User: The target is an IDEAL domain-containing protein from Bacillales.

Target sequence: MEKKYFLNAPQQSEGKILDSLFAEMVLDKALHNFRKKQIKNKIDESLRNKNKEEFLRLTEELKNIS

Starting minibinder: SSSSEALEAISIALSVFAEEEAEEAEEEEEEEEEEEKAIEVALANNGFLLAVATGSEDLFESAVSIVSRYSPKLAYRYSIMFEMFVN

In silico complex, binder last:
């Protein structure tokens, strides 16, 4: 019966690979949301400074990451 | 054209600002108030886009009046964007 424990290693590898893929997906979404929020904050700063050129640049940048 | 570029840029910014308002409403407001706020912000954003497209101070003032009840921050953003792209 101890041999079955040893022969189940491929299934443990598959679960670990799936967990790694889910973790990477969660990280990618969090990074995307963080960058979007950073650009939003810079858009607000461009409004405070009345910087039309920067506002246009930042909205284009936001469009490109979406 | 530059007016089309400006309207697209404003639309993108308004979309991100509306998402922010919705997130804050979910954290702080009752569900009925959250839904009403989301509807009113969406109407004000559309009115504001039209105000910029036409240069209408009347539409601008109407959009500011609506959104001021829900978000002084968004009202301020409207005022600056109208100044930057219309005046």
């Amino acid at each position: 019966m101890e041999k079955k424990y040893f022969l189940n290693a491929p299934q443990q590898s598959e679960g670990k690979i799936l967990d790694s893929l889910f973790a990477e997906m969660v990280l990618d979404k969090a990074l995307h949301n963080f960058r979007k929020k950073q650009i939003k904050n810079k858009i607000d700063e461009s409004l405070r400074n009345k910087n039309k050129e920067e506002f246009l640049r930042l909205t284009e940048e936001l469009k490109n990451i979406s | 054209s530059s007016s089309s570029e400006a309207l697209e840029a404003i639309s993108i910014a308004l979309s991100v600002f509306a998402e922010e308002e919705a997130e804050e409403a979910e954290e702080e407001e009752e569900e009925e108030e959250e839904e009403e706020k989301a509807i009113e912000v969406a109407l004000a954003n559309n009115g504001f886009l039209l105000a910029v497209a036409t240069g209408s101070e009347d539409l601008f003032e109407s959009a500011v009046s609506i959104v001021s009840r829900y978000s002084p921050k968004l009202a301020y953003r409207y005022s600056i964007m109208f100044e930057m792209f219309v005046n």

All structures and binding effects here are model predictions, and experiments might show otherwise.

What happens in the first round, with E8L, Y76R and M84A?

Advisor: Binder Glu8 forms a salt bridge with target Lys63, Tyr76 grazes target Leu47 and Arg48, and Met84 lies against target Leu47, Lys50, Lys52 and Phe55. The calculation strongly disfavors the set, so the starting design remains the template for further changes. No reliable complex is predicted. Shortening Met84 may remove important hydrophobic contact, though its effect is not isolated.

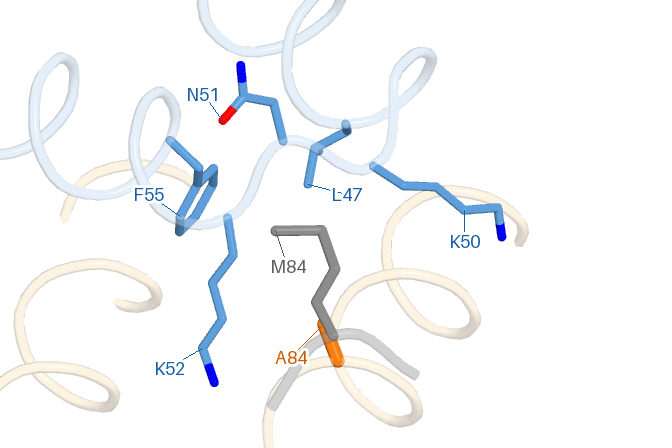
M84A near target Leu47, Lys50, Lys52 and Phe55, with the old side chain gray, the new one orange and target residues blue. Throughout, dashed lines are the polar contacts of just the one model drawn; some don't hold up in repeat predictions, and the text doesn't count them.

User: What about I12T, Y70F and S79R?

Advisor: Ile12, in binder helix 1, touches target Thr59, Leu62 and Lys63, while Tyr70 and Ser79 make no lasting contact. Predicted binding is stronger, and this becomes the template. Thr12 keeps the same partners, and Phe70 and Arg79 stay off the interface. Binder Glu23 gains a salt bridge to target Lys37, while Val16 and Phe17 lose target Lys36 and Asp44, respectively. No single change can take the credit.

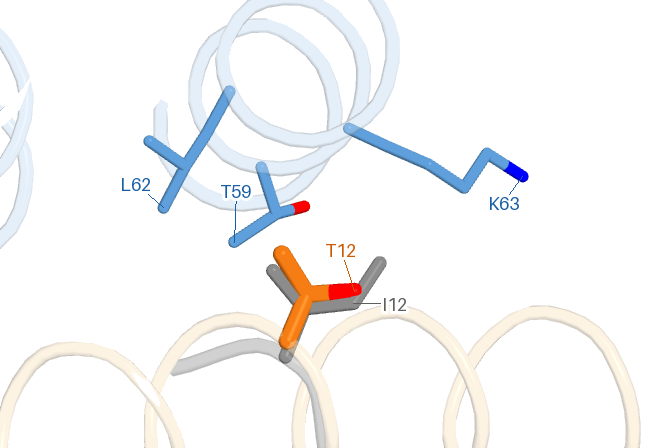
I12T beside target Thr59, Leu62 and Lys63.

User: How does V16A fare?

Advisor: Binder Val16 rests against target Lys40 and Leu62. The change is predicted to impair binding and is dropped. Alanine reaches only Lys40, which loses its contacts with binder Phe17 and Glu20 and pairs with Glu19 instead. Valine's extra bulk probably helps seat helix 1.

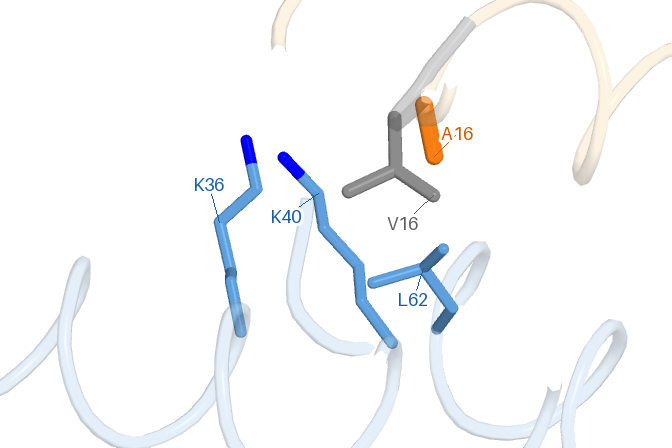
V16A with target Lys36, Lys40 and Leu62.

User: And M81Y?

Advisor: Met81, in binder helix 4, contacts target Leu47 and Phe55. Predicted binding is far weaker, so methionine stays. The binder can no longer be placed with confidence. A rigid ring with a polar hydroxyl may fit poorly where flexible methionine meets these hydrophobic residues.

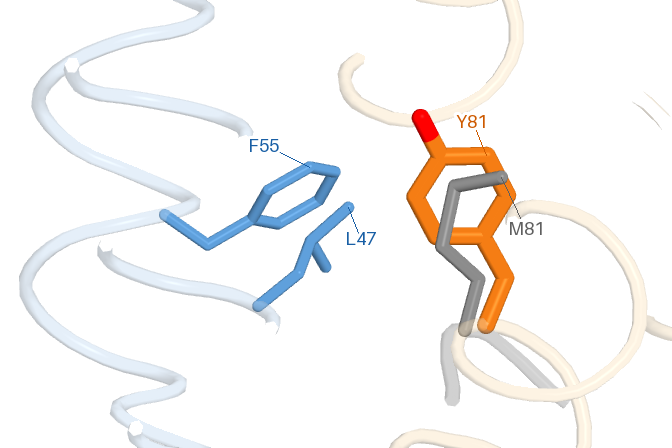
M81Y next to target Leu47 and Phe55.

User: What does A9D do?

Advisor: Binder Ala9 sits against target Thr59. Aspartate is strongly disfavored by the calculation and is not kept. It touches target Leu56 and Thr59 and forms a salt bridge with Lys63, but also approaches Glu60. Binder Ile10, Thr12 and Phe17 lose target Phe55, Thr59 and Leu47, respectively. Repulsion from Glu60 and disturbed packing plausibly outweigh the new bridge.

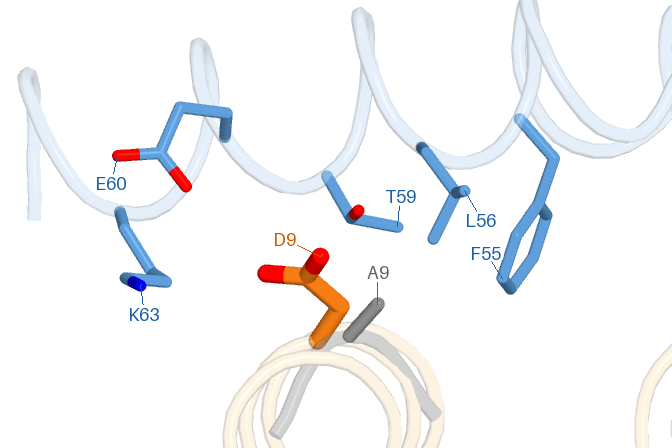
A9D among target Leu56, Thr59, Glu60 and Lys63.

User: And A9H at the same position?

Advisor: This again replaces the alanine facing target Thr59. Predicted binding is about the same, and the template keeps Ala9. Histidine hydrogen-bonds to target Thr59 and the Leu56 backbone and touches Glu60, but binder Ile10 and Met84 lose target Phe55. Gains and losses may cancel, and size alone seems not to explain the aspartate result.

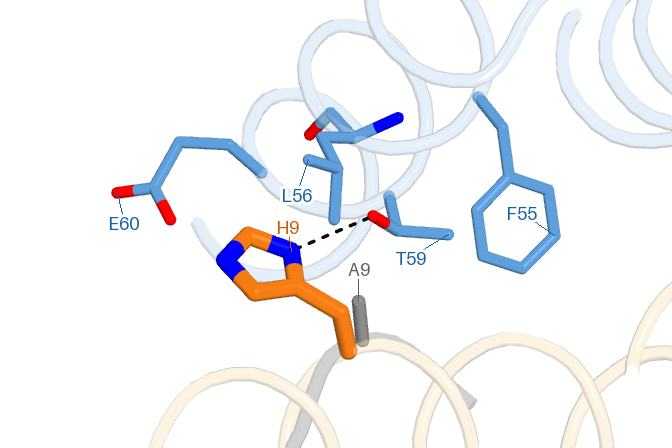
A9H among target Phe55, Leu56, Thr59 and Glu60.

User: What comes of E8D, A9Q and E20K together?

Advisor: Binder Glu8 and Glu20 pair with target Lys63 and Lys40, and Ala9 meets target Thr59. The calculation heavily disfavors this round, leaving the template as it is. Asp8 keeps its bridge, Gln9 hydrogen-bonds to the backbone of target Leu56, and Lys20 turns to target Asn41 and Asp44. However, binder Thr12 and Val16 lose target Leu62, and Ile10 loses target Phe55. The new polar contacts apparently cannot replace that hydrophobic packing.

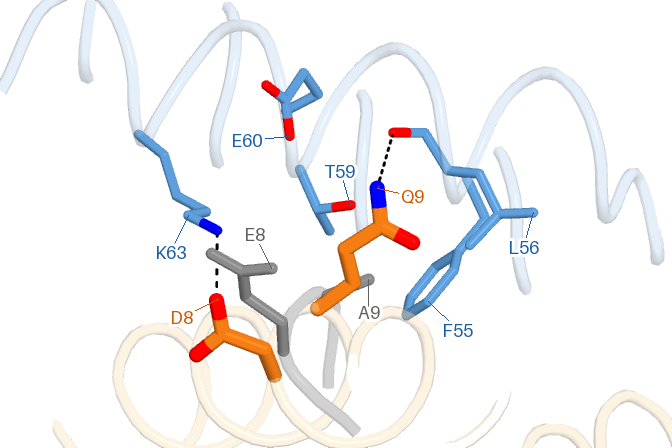
A9Q and E8D near target Leu56, Thr59 and Lys63.

User: What about E34A?

Advisor: Glu34, in binder helix 2, has no stable contact with the target. The change is predicted to improve binding and joins the template. Ala34 also lies off the interface, so contacts do not explain the gain. Alanine's preference for helices might steady the fold.

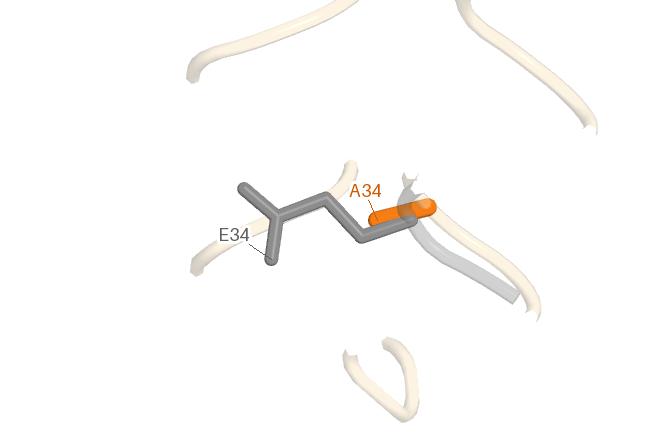
E34A, with no target residue close enough to show.

User: And L43P?

Advisor: Binder Leu43 is also in helix 2, with no lasting target contact. Predicted binding is much weaker, and leucine is retained. Pro43 gains no partner, while binder Glu20 comes near the like-charged target Asp44. Proline lacks the backbone hydrogen that helices use for bonding, so it probably distorts the scaffold.

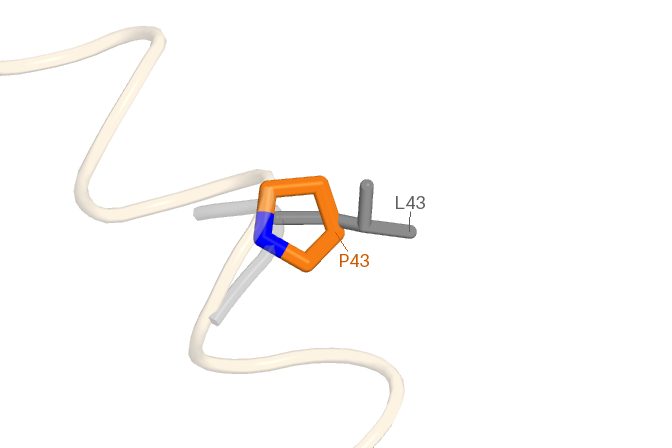
L43P, with no target residue near enough to draw.

User: How do A6M, I10W and T12A turn out?

Advisor: Binder Ala6 brushes target Leu56, Ile10 meets target Phe55, and Thr12 now contacts target Thr59 and Leu62. The set is predicted to impair binding severely and is discarded. Met6 settles against Leu56, but Trp10 and Ala12 only skim their partners. Looser packing at either position could be responsible.

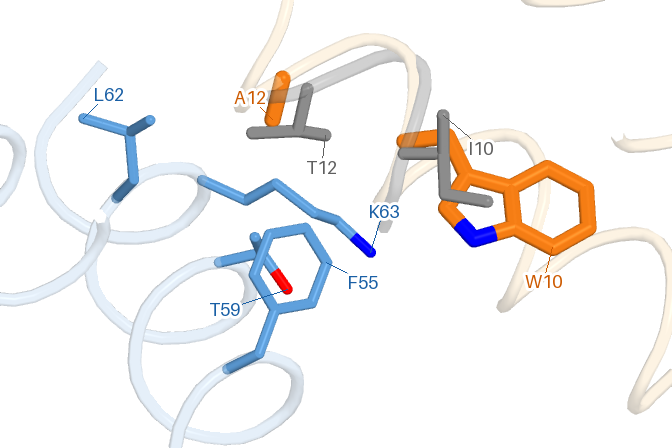
T12A and I10W facing target Phe55, Thr59, Leu62 and Lys63.

User: What about S2P, S15R and I80S?

Advisor: Neither binder serine has a steady partner, while Ile80 lies against target Leu47 and Lys50. Predicted binding is essentially unchanged, so the template stands. Pro2 and Arg15 stay off the interface, and Ser80 keeps only Leu47. Binder Tyr76 gains target Arg48, while Thr12 loses target Thr59. Position 80 seems to tolerate a small polar residue, at least in this combination.

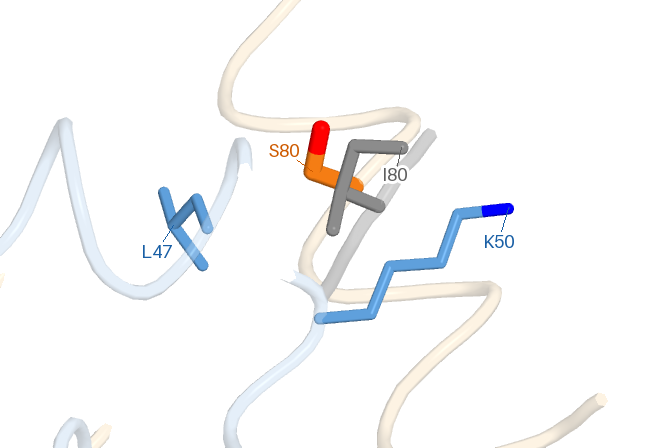
I80S beside target Leu47 and Lys50.

User: What happens with F17K, E23Q and Y76D?

Advisor: Binder Phe17 contacts target Lys40, Ile43 and Leu47, Glu23 pairs with target Lys37, and Tyr76 grazes target Leu47 and Arg48. This round is strongly disfavored by the calculation and is set aside. No dependable bound arrangement emerges. Lys17 would put a positive charge beside target Lys40 and a hydrophobic patch, a plausible cause, although the other changes may contribute.

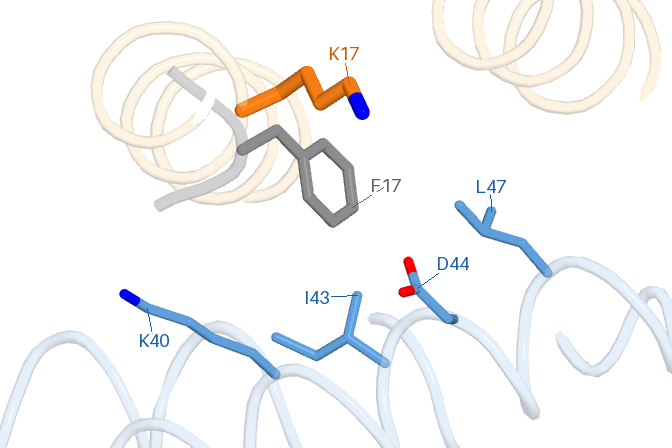
F17K with target Lys40, Ile43, Asp44 and Leu47.

User: And E8V, A9K and F85I?

Advisor: Binder Glu8 pairs with target Lys63, Ala9 meets target Thr59, and Phe85 spans target Lys52, Phe55 and Leu56. Predicted binding is weaker, so none is kept. Val8 only brushes Lys63, Lys9 touches Thr59 and target Glu60, and Ile85 retains just Lys52. Losing the salt bridge and the aromatic ring's reach may both matter.

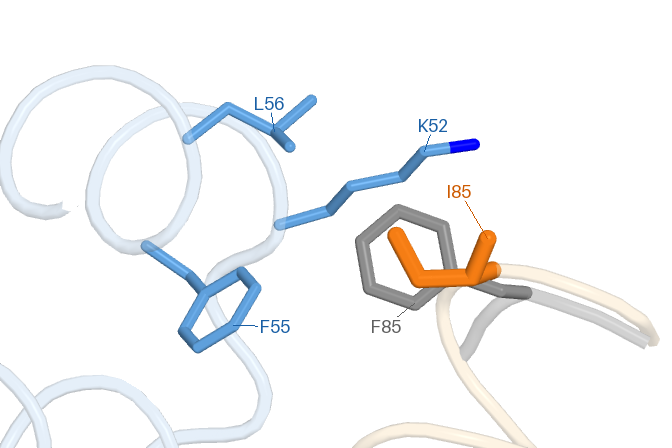
F85I near target Lys52, Phe55 and Leu56.

User: What does R77V do?

Advisor: Binder Arg77 forms a salt bridge with target Asp44 and leans on Leu47. Valine is predicted to impair binding greatly, so arginine stays. Val77 still touches Leu47 but cannot make the bridge. Binder Phe17 also loses target Lys40 and Ile43, and Ile10 loses target Phe55, suggesting that the charge pair helps hold the wider interface in place.

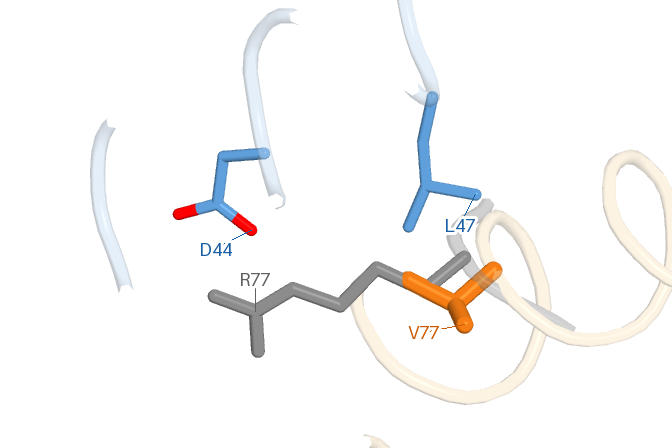
R77V beside target Asp44 and Leu47.

User: How about E5I, A9V and F85E?

Advisor: Binder Glu5 lightly touches target Leu56, Ala9 faces target Thr59, and Phe85 covers target Lys52, Phe55 and Leu56. Predicted binding is far weaker, and the template is unchanged. The complex is too uncertain to assign contacts. A carboxylate against Phe55 and Leu56 is probably costly, but this round cannot separate it from the other changes.

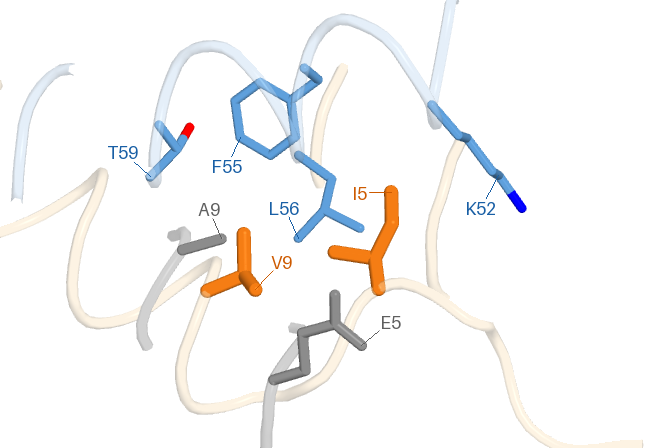
A9V and E5I near target Lys52, Phe55, Leu56 and Thr59.

User: And N46D?

Advisor: Asn46, in binder helix 2, makes no persistent target contact. The calculation is roughly neutral, and asparagine stays. Asp46 finds no partner either, so the added charge probably matters little here.

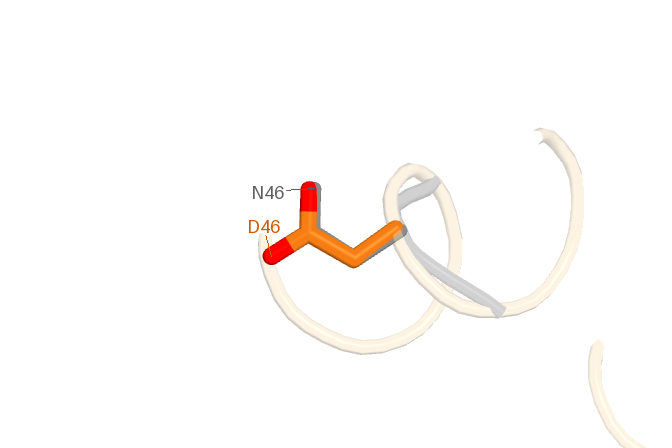
N46D, with no target residue close enough to appear.

User: What about A9S, A13Y and I80V?

Advisor: Binder Ala9 meets target Thr59, Ala13 sits against target Phe55, and Ile80 touches target Leu47 and Lys50. The calculation strongly disfavors the set, which is not adopted. Ser9 hydrogen-bonds to Thr59, and Val80 keeps only Leu47. Tyr13 reaches target Lys40, Ile43, Leu47 and Phe55 and hydrogen-bonds to Asp44. Meanwhile, binder Thr12, Phe17 and Met84 lose target Thr59, Ile43 and Phe55, respectively. The large ring may crowd out its neighbors, though it is not tested alone.

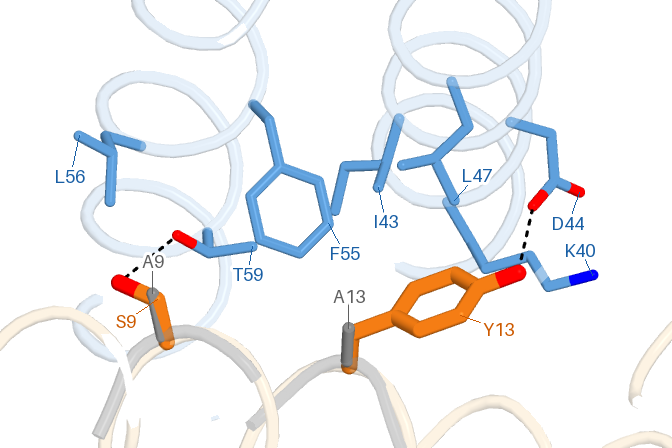
A13Y and A9S with target Lys40, Ile43, Asp44, Leu47, Phe55 and Thr59.

User: Which design is best overall?

Advisor: The template carrying I12T, E34A, Y70F and S79R has stronger predicted binding than the start and a confidently modelled interface.

Final sequence: SSSSEALEAISTALSVFAEEEAEEAEEEEEEEEAEEKAIEVALANNGFLLAVATGSEDLFESAVSIVSRFSPKLAYRYRIMFEMFVN

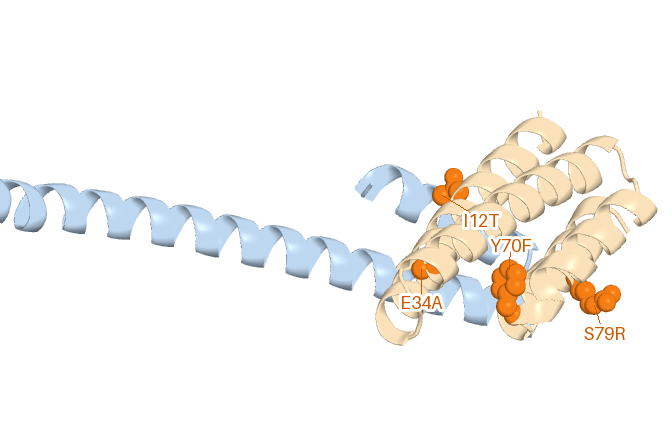
The final complex, with the target pale blue, the binder pale orange and side chains that differ from the start as orange spheres.

User: What does this target want from a binder?

Advisor: The predictions favor close nonpolar packing by binder helices 1 and 4 over target Ile43, Leu47, Phe55, Leu56 and Leu62. On the binder, that means aromatic Phe17 and Phe85, flexible Met81 and Met84, branched Ile10 and Val16, and probably a small residue at 13, although only Val16 and Met81 are tested singly. Threonine suits position 12, and alanine or histidine suits 9.

Around this patch they favor complementary charges, especially binder Arg77 against target Asp44. Binder Glu8, Glu19, Glu20, Glu23 and Glu83 face target Lys63, Lys36, Lys40, Lys37 and Lys50, respectively.

They disfavor aspartate at binder position 9, alanine at 16, tyrosine at 81, and combinations that put charges on the hydrophobic patch or trade its packing for polar contacts. Away from the interface, they favor alanine at 34 and keeping proline out of position 43.